Tuning a helical minibinder against the flagellar protein FliJ

The surface this binder covered was a long strip across two helices of the flagellar FliJ protein from Sphingomonadales, with aliphatic and aromatic side chains lying among charged and polar ones. The binder was a helical miniprotein of 74 residues. All structures and binding outcomes here were computed, not measured.

Target sequence: MKTPYDGAMRVQQREIDDVRVAISVQVSQLVQIENNRAEVEAAMEREARIAAGDILFSSHAYVERMCAQRARLREDQAVVDAQLGRLRNKAMAAYSSFKAIESAADSFRTEAERARENAEQAQLDDRSATAFALGRGPVRRRSP

Starting binder: SLSSIKKALETLLILGAIIKEKNDDNDDDDDKKFLKEIKFMIKVLKKIFKKNGNDEESKEILKSFEKRLKKLES

Modelled complex:
């Protein structure tokens, strides 16, 4: 059954879909960042094992580069984390708005159905009264 | 961070439940793509938790996500 809230629900559904896609994109980005961080940590662990056997002068530039990359990945993660926070807030607001509109649509549908049932009963009552007035009531008459 | 991925997955699962409740037949391709993305993200979380020691809290979180995903698929 159509309600005056159907358009608003479709708008909210599109907002939910948009936020859903945006969240998925950002999570994929975080996954990439986590994989890159794991690679950097593994590389630094291998370098630490090598350094246990000698002085790090020849590996200083390598360690410095790995530390810089780790810091950049940390910064990238913070940016995506902040964006996910904003998208999560949008998602929860869109969810709340959709549920409120859905509830209003349900109430409207319930009231419209009750109004239709009342109108159908009134129409049936009128039909019986009209049939009686025209002499078309229940077959109880015996005299012409 | 892991906290952000966890929170994002919780949000996606909530939004997925709305889609399931409303209409399963409407635009199946978008729903299937969405479920595949959730599955992929859970797999990645498993990998990351394994690398980080796979403690009991991590296991419970993954179990909860997999249960909620199964609800969306059914």
């Amino acid at each position: 059954m159509k309600t005056p809230y159907d358009g608003a629900m479709r708008v909210q559904q599109r907002e939910i879909d948009d936020v859903r896609v945006a969240i998925s994109v950002q999570v994929s980005q975080l996954v990439q960042i986590e994989n890159n961080r794991a690679e950097v940590e593994a590389a630094m662990e291998r370098e630490a094992r090598i350094a246990a056997g000698d002085i790090l002068f020849s590996s200083h530039a390598y360690v410095e580069r790995m530390c810089a990359q780790r810091a950049r990945l940390r910064e990238d993660q913070a940016v995506v984390d902040a964006q996910l926070g904003r998208l999560r807030n949008k998602a929860m607001a869109a969810y709340s708005s959709f549920k409120a509109i859905e509830s209003a649509a349900d109430s409207f549908r319930t009231e419209a159905e009750r109004a239709r049932e009342n109108a159908e009963q009134a129409q049936l009552d009128d039909r019986s009264a009209t049939a009686f007035a025209l002499g078309r009531g229940p077959v109880r008459r015996r005299s012409p | 961070s892991l906290s952000s991925i966890k929170k994002a997955l919780e949000t996606l699962l909530i939004l997925g439940a709305i889609i399931k409740e409303k209409n399963d037949d409407n635009d199946d391709d978008d729903d299937k793509k969405f479920l595949k993305e959730i599955k992929f993200m859970i797999k990645v979380l498993k990998k990351i938790f394994k690398k980080n020691g796979n403690d009991e809290e991590s296991k419970e979180i993954l179990k909860s996500f997999e249960k909620r995903l199964k609800k969306l698929e059914s």

At the start, the binder's first helix made most of the contacts. Its Ala8 sat against target Leu84, its Leu12 and Leu15 lay along target Arg20 and nearby isoleucines, and its Ile14 and Ile18 met target Tyr95. The second helix lay beside target Ser24, Val27 and Val31. A script chose the changes, always in the binder, and each variant was built on and compared with the best design so far, which I call the working design.

The variant with Ser4Arg, Leu15Tyr, Ile19Glu and Val44Trp was predicted to bind far more loosely than the starting design. Binder Ser4 had hydrogen-bonded to target Asp81, while the other three residues had rested against target Ile16, Arg20 or Val31. The variant could not be placed reliably. Added bulk and charge may have spoiled the fit, but no single change could be blamed.

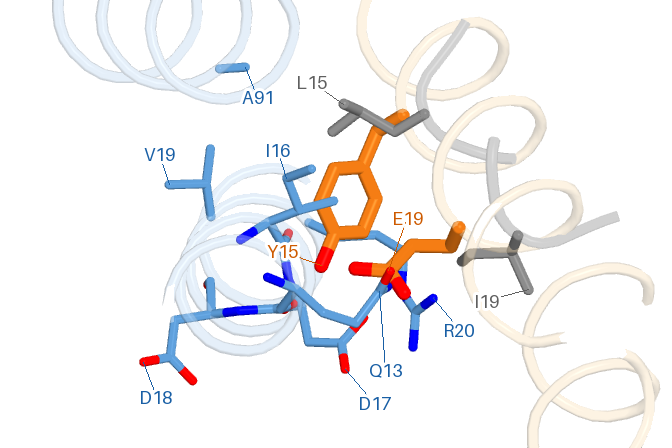
Leu15Tyr and Ile19Glu are overlaid on the earlier pose near target Ile16 and Arg20, with old side chains gray, new ones orange and target residues blue. Dashes in these pictures mark polar contacts in a single prediction; only those that persist from model to model count as bonds in the text.

Glu37Tyr brought a predicted loss in complex formation. The binder's glutamate had formed a hydrogen bond with target Ser24, which a large aromatic ring may have been unable to reproduce. Where the tyrosine went remained uncertain.

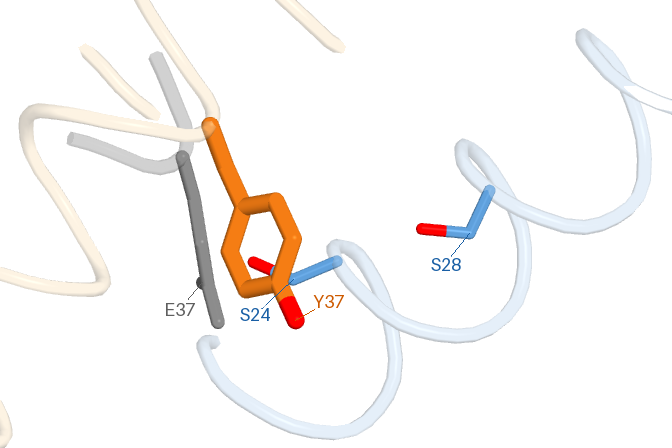
Glu37Tyr is shown with target Ser24 and Ser28.

After Ser4Tyr and Ala8Phe, modelled binding was far worse than that of the working design. Both original side chains were small and sat directly against the target, at Asp81 and Leu84 respectively. No dependable arrangement emerged, and my reading is that there was too little room for the pair of rings.

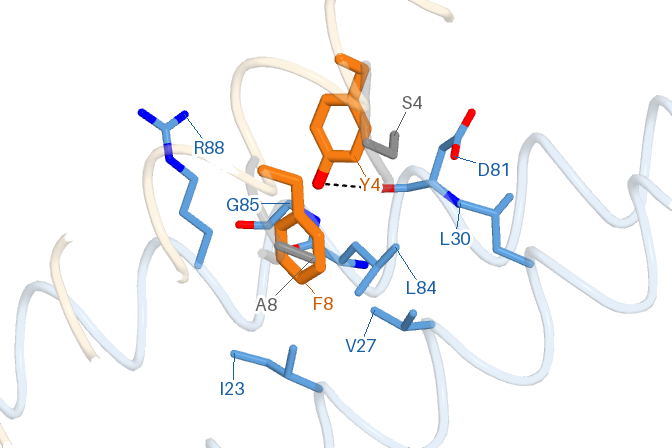
Ser4Tyr and Ala8Phe are shown near target Leu30, Asp81 and Leu84.

Following Leu12Ala and Ile48Val, the complex was computed to be less stable. Binder Leu12 had covered target Arg20 and Ile23, whereas binder Ile48 only grazed target Glu34. Losing the leucine's nonpolar surface seemed the likelier cause, though the changes came together and the variant's position was unresolved.

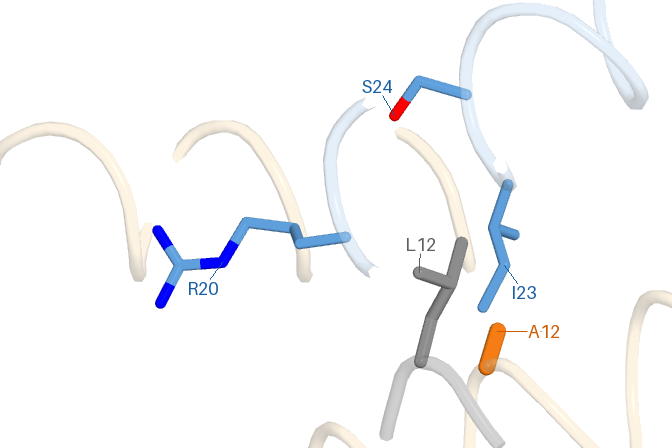
Leu12Ala is shown with target Arg20, Ile23 and Ser24.

With Ala8Lys and Glu21Tyr, the binder was expected to hold far more loosely. Its Ala8 had fitted against target Leu84, and its Glu21 had only just reached target Lys99. A long, charged lysine would plausibly be costly in the alanine's close nonpolar contact, but there was no trustworthy structure to confirm that.

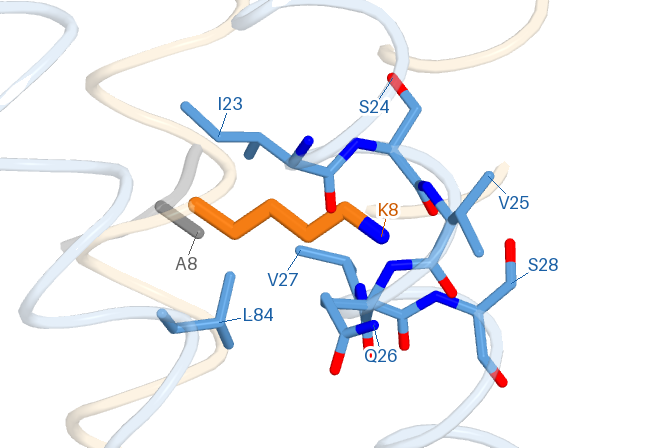
Ala8Lys is overlaid on the earlier pose near target Ile23, Val27 and Leu84.

Ser4Thr, Ala17Ser, Phe34Gln and Asn52Gln together gave a predicted gain in complex formation. Where binder Ser4 had hydrogen-bonded to target Asp81, threonine nestled against target Leu30, Asp81 and Leu84, so its extra methyl group may have suited this partly nonpolar spot. Binder position 34 gave up its contact with target Arg20, and positions 17 and 52 had no lasting contacts before or after. Elsewhere, binder Leu15 picked up target Ala91. The credit could not be divided, and all four changes entered the working design.

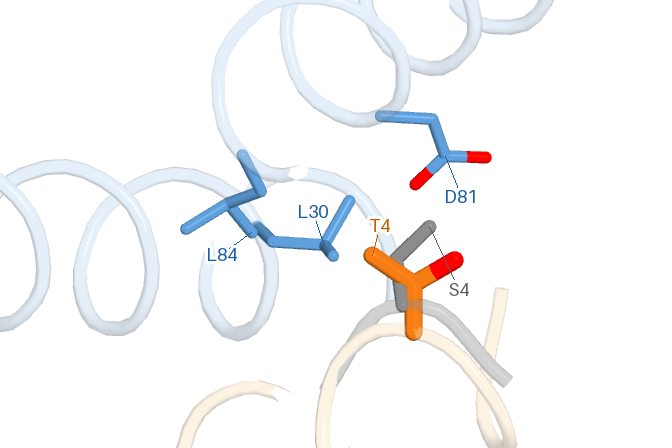
Ser4Thr is shown with target Leu30, Asp81 and Leu84.

After Leu62Phe and Glu66Gln, computed binding was better than that of the working design. Both positions lay in the binder's third helix, and neither engaged the target before or after. The binder shifted, however: its Thr4 gained a hydrogen bond and its Lys7 a salt bridge, both to target Asp81, while Thr4 left target Leu84. The effect was presumably indirect, perhaps through the way the binder's helices packed together. Both changes were kept.

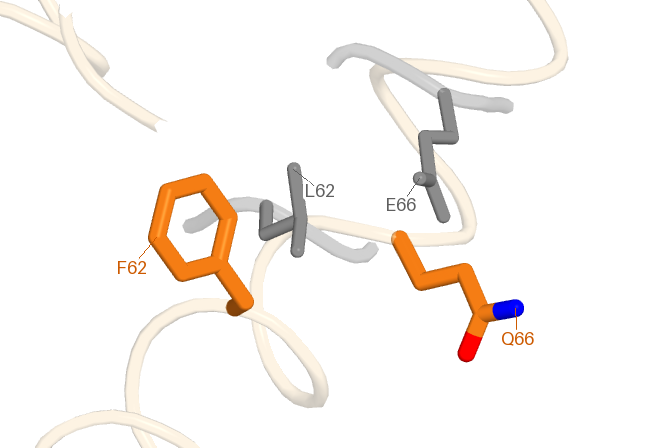
Leu62Phe and Glu66Gln are shown with the old binder overlaid on the new pose and no target residue near enough to draw.

Following Met41Tyr, the modelled complex was about equally stable. Tyrosine lay against target Ser24 and Val27 just as methionine had, suggesting that this second-helix site had room for a ring. A new salt bridge between binder Glu37 and target Arg20 brought no evident benefit, and methionine stayed.

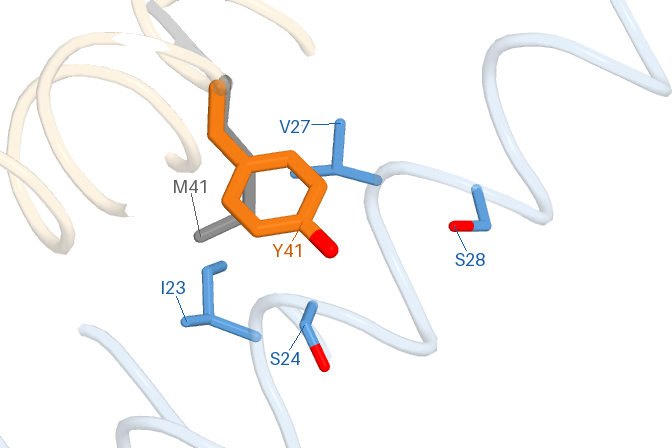
Met41Tyr is shown with target Ser24 and Val27.

The Glu21Ser variant was predicted to be on par with the working design. By now the binder's glutamate touched target Phe98 and paired with target Lys99, but it also sat near the like charge of target Glu102. Serine kept only the Phe98 contact, so removing an attraction and a repulsion may have roughly cancelled out. The change was not adopted.

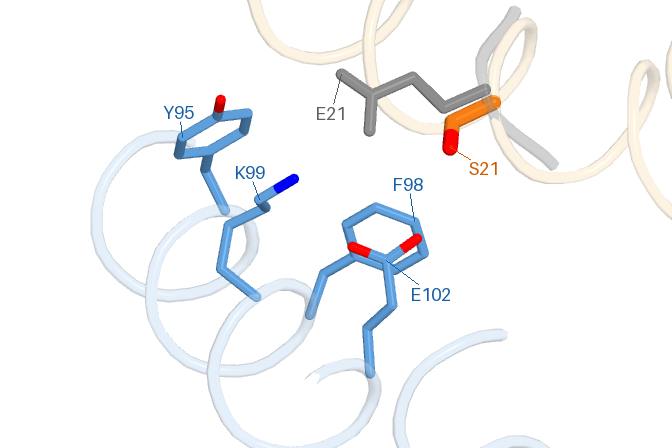
Glu21Ser is shown with target Phe98, Lys99 and Glu102.

Leu15Phe with Gln34Glu made little predicted difference to complex formation. Phenylalanine retained the leucine's contacts with target Val19 and Arg20 and added Ile16 and Ile23. Binder position 34, by then back against target Arg20, gained a salt bridge to it. However, binder Ile14 and Ile18 lost target Tyr95 and Phe98 respectively, possibly offsetting those gains. Neither change was kept.

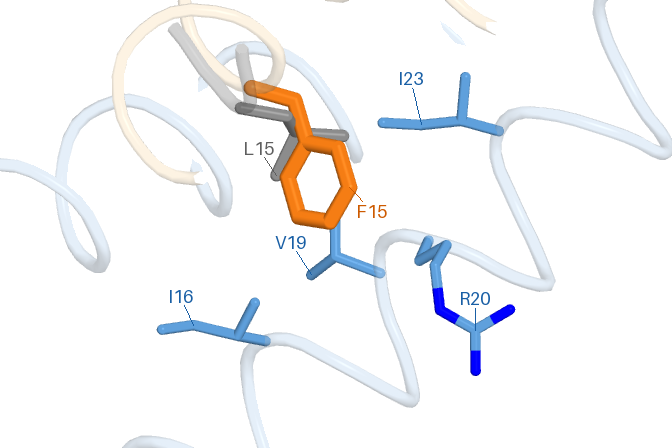
Leu15Phe is shown among target Ile16, Val19, Arg20 and Ile23.

After Thr11Trp alone, predicted binding was far worse. The threonine had fitted among target Ile23, Leu87 and Arg88 and hydrogen-bonded to the Arg88 backbone. Tryptophan still reached Ile23 and Arg88 but bonded to the backbone of target Leu84 instead. Meanwhile, binder Glu10 lost its salt bridge to target Arg88, and binder Ile14 lost target Ala91. The large ring apparently made its contacts at its neighbours' expense.

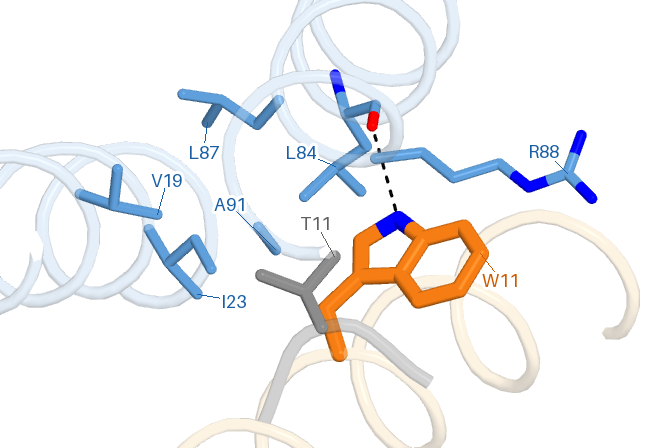
Thr11Trp is shown with target Ile23, Leu84, Leu87 and Arg88.

Following Ile14Arg and Leu15Lys, the computed complex was far less stable. The isoleucine had lain against target Ala91, Met92 and Tyr95, and the leucine against target Val19 and Arg20. The binder now sat differently, with the arginine lacking a regular partner and the lysine pairing with target Glu34. The original, largely nonpolar patch probably could not accommodate the two charges.

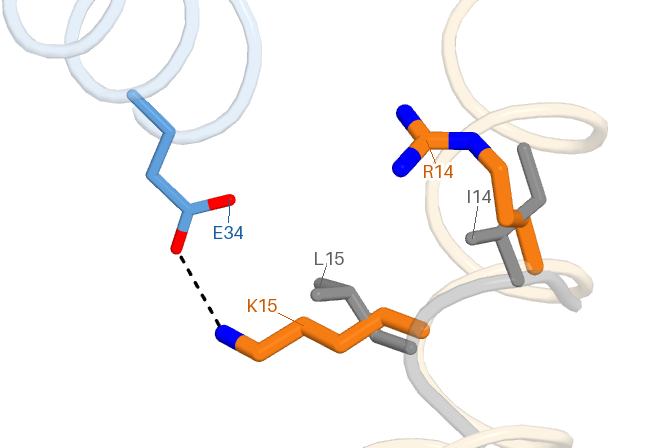
Ile14Arg and Leu15Lys are shown with target Glu34, with the old binder overlaid on the new pose.

With Gln52Tyr, the binder was expected to hold about as tightly as before. Its glutamine had by this stage found a hydrogen bond to target Glu34. Tyrosine kept that bond, leaned on the same residue and added a bond to target Arg37. The extra contacts did not explain the flat result, and glutamine stayed.

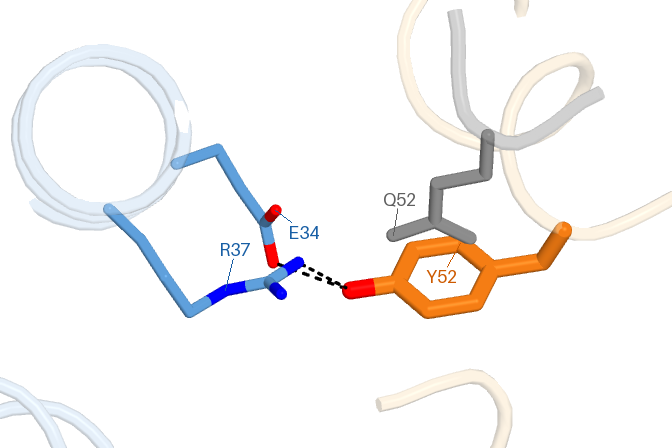
Gln52Tyr is shown near target Glu34 and Arg37, with the old binder overlaid on the new pose.

Asp25Lys produced a predicted gain in complex formation. The aspartate, at the end of the binder's first helix, had placed a negative charge close to target Glu102. Lysine formed salt bridges with both Glu102 and Asp106 of the target. Turning repulsion into attraction seemed to outweigh the contacts lost between binder Lys7 and target Leu84 and between binder Ile48 and target Val31. This change joined the working design.

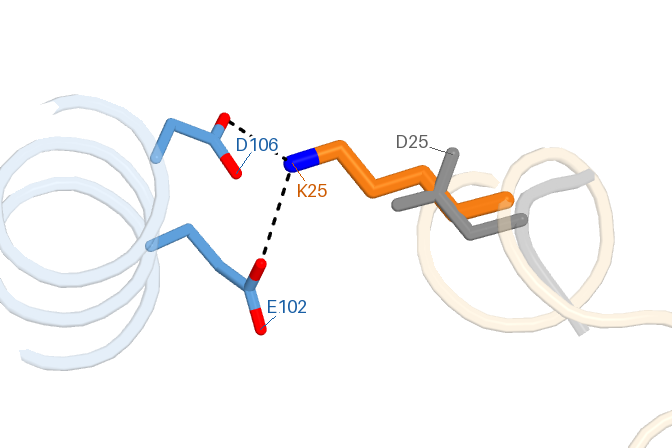
Asp25Lys is shown with target Glu102 and Asp106.

After Ile14Phe and Leu15Lys, modelled binding was far worse than that of the working design. The original pair had covered target Val19, Arg20, Ala91, Met92 and Tyr95, and the variant found no convincing placement. Lysine at binder position 15 was again suspect, since it would bring positive charge into a greasy site beside an arginine, but it was never tested alone.

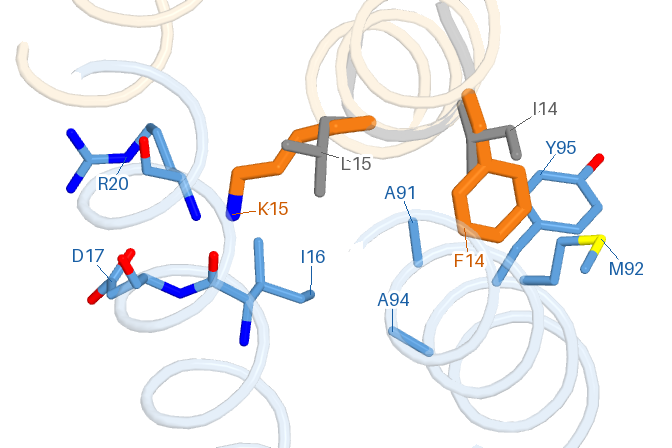
Ile14Phe and Leu15Lys are overlaid on the earlier pose near target Arg20, Ala91 and Tyr95.

Following Ile5Lys, Thr11Phe, Lys22Gln and Lys25Asn, the complex was predicted to be far less stable. Binder Ile5 had only brushed target Leu30, but binder Lys22 had engaged target Gln13 and Phe98. The new contacts could not be established. Replacing the snug Thr11 with another ring and removing the charge behind the Lys25 salt bridges were both plausible causes.

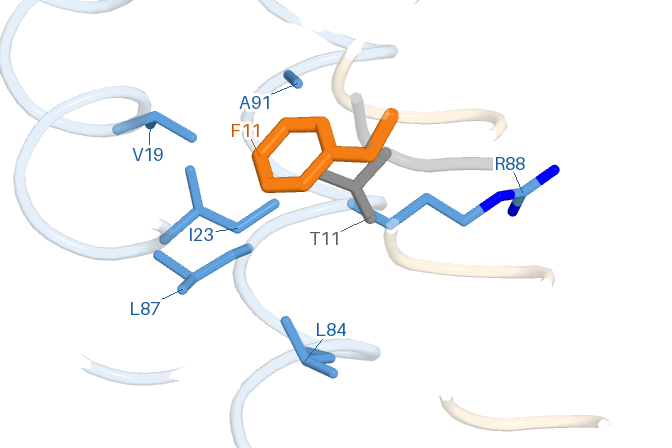
Thr11Phe is shown with target Ile23, Leu87 and Arg88.

The variant with Leu15Ser, Glu21Thr, Lys25Phe and Gln34Glu was computed to bind far more loosely. Serine touched and hydrogen-bonded to target Arg20 but lacked the leucine's reach to target Val19 and Ala91. The other three positions lost their hold, including the salt bridges to target Lys99, Glu102 and Asp106. The binder also shifted, separating its Lys7 from target Asp81, so the damage probably had several sources.

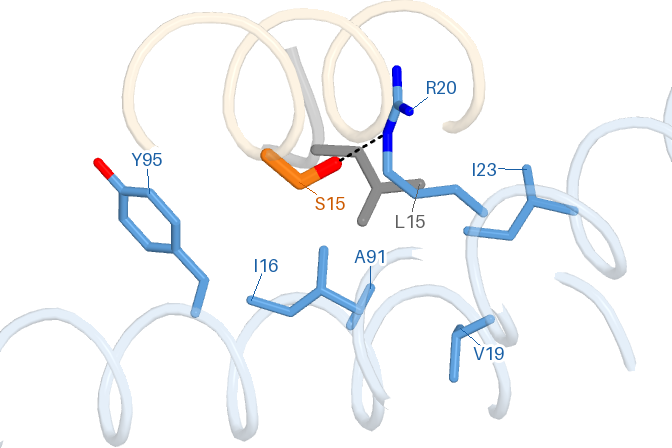
Leu15Ser is shown with target Val19, Arg20 and Ala91.

The best design overall therefore carried Ser4Thr, Ala17Ser, Asp25Lys, Phe34Gln, Asn52Gln, Leu62Phe and Glu66Gln. It was predicted to bind far better than the start, with a confidently modelled interface.

Final binder: SLSTIKKALETLLILGSIIKEKNDKNDDDDDKKQLKEIKFMIKVLKKIFKKQGNDEESKEIFKSFQKRLKKLES

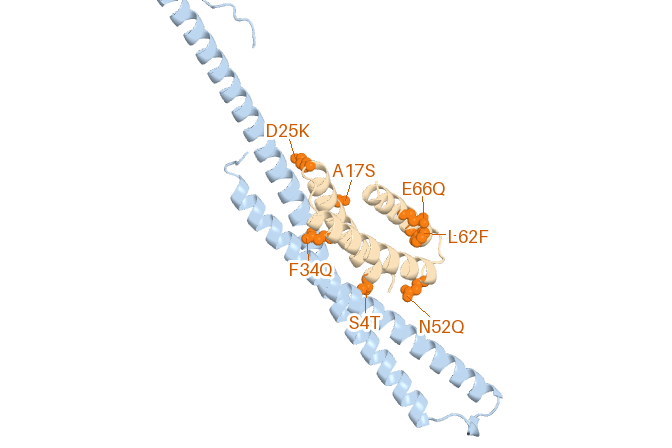
The whole final complex is shown with the target pale blue, the binder pale orange and side chains that differ from the start as orange spheres.

For this target, the predictions favored an interface carried by the binder's first helix, beginning with compact side chains: Thr4 against target Leu30 and Asp81, Ala8 against target Leu84, and Thr11 among target Ile23, Leu87 and Arg88. Alongside these, they favored nonpolar residues at binder positions 12, 14, 15 and 18, covering target Ile16, Val19 and Ile23 on one helix and the face from Ala91 to Phe98 on the other.

Around that core, the favored design matched charges, pairing binder Lys7 with target Asp81, Glu10 with target Arg88, and Lys25 with target Glu102 and Asp106. Only the last pairing was supported by an isolated change. Binder positions 21, 41 and 52 each tolerated a substitution without predicted gain. The predictions argued against large rings at binder position 11 and, on the less direct evidence of combined changes, against bulk at 4 and 8, shortened side chains at 12 and 15, and positive charge at 14 and 15.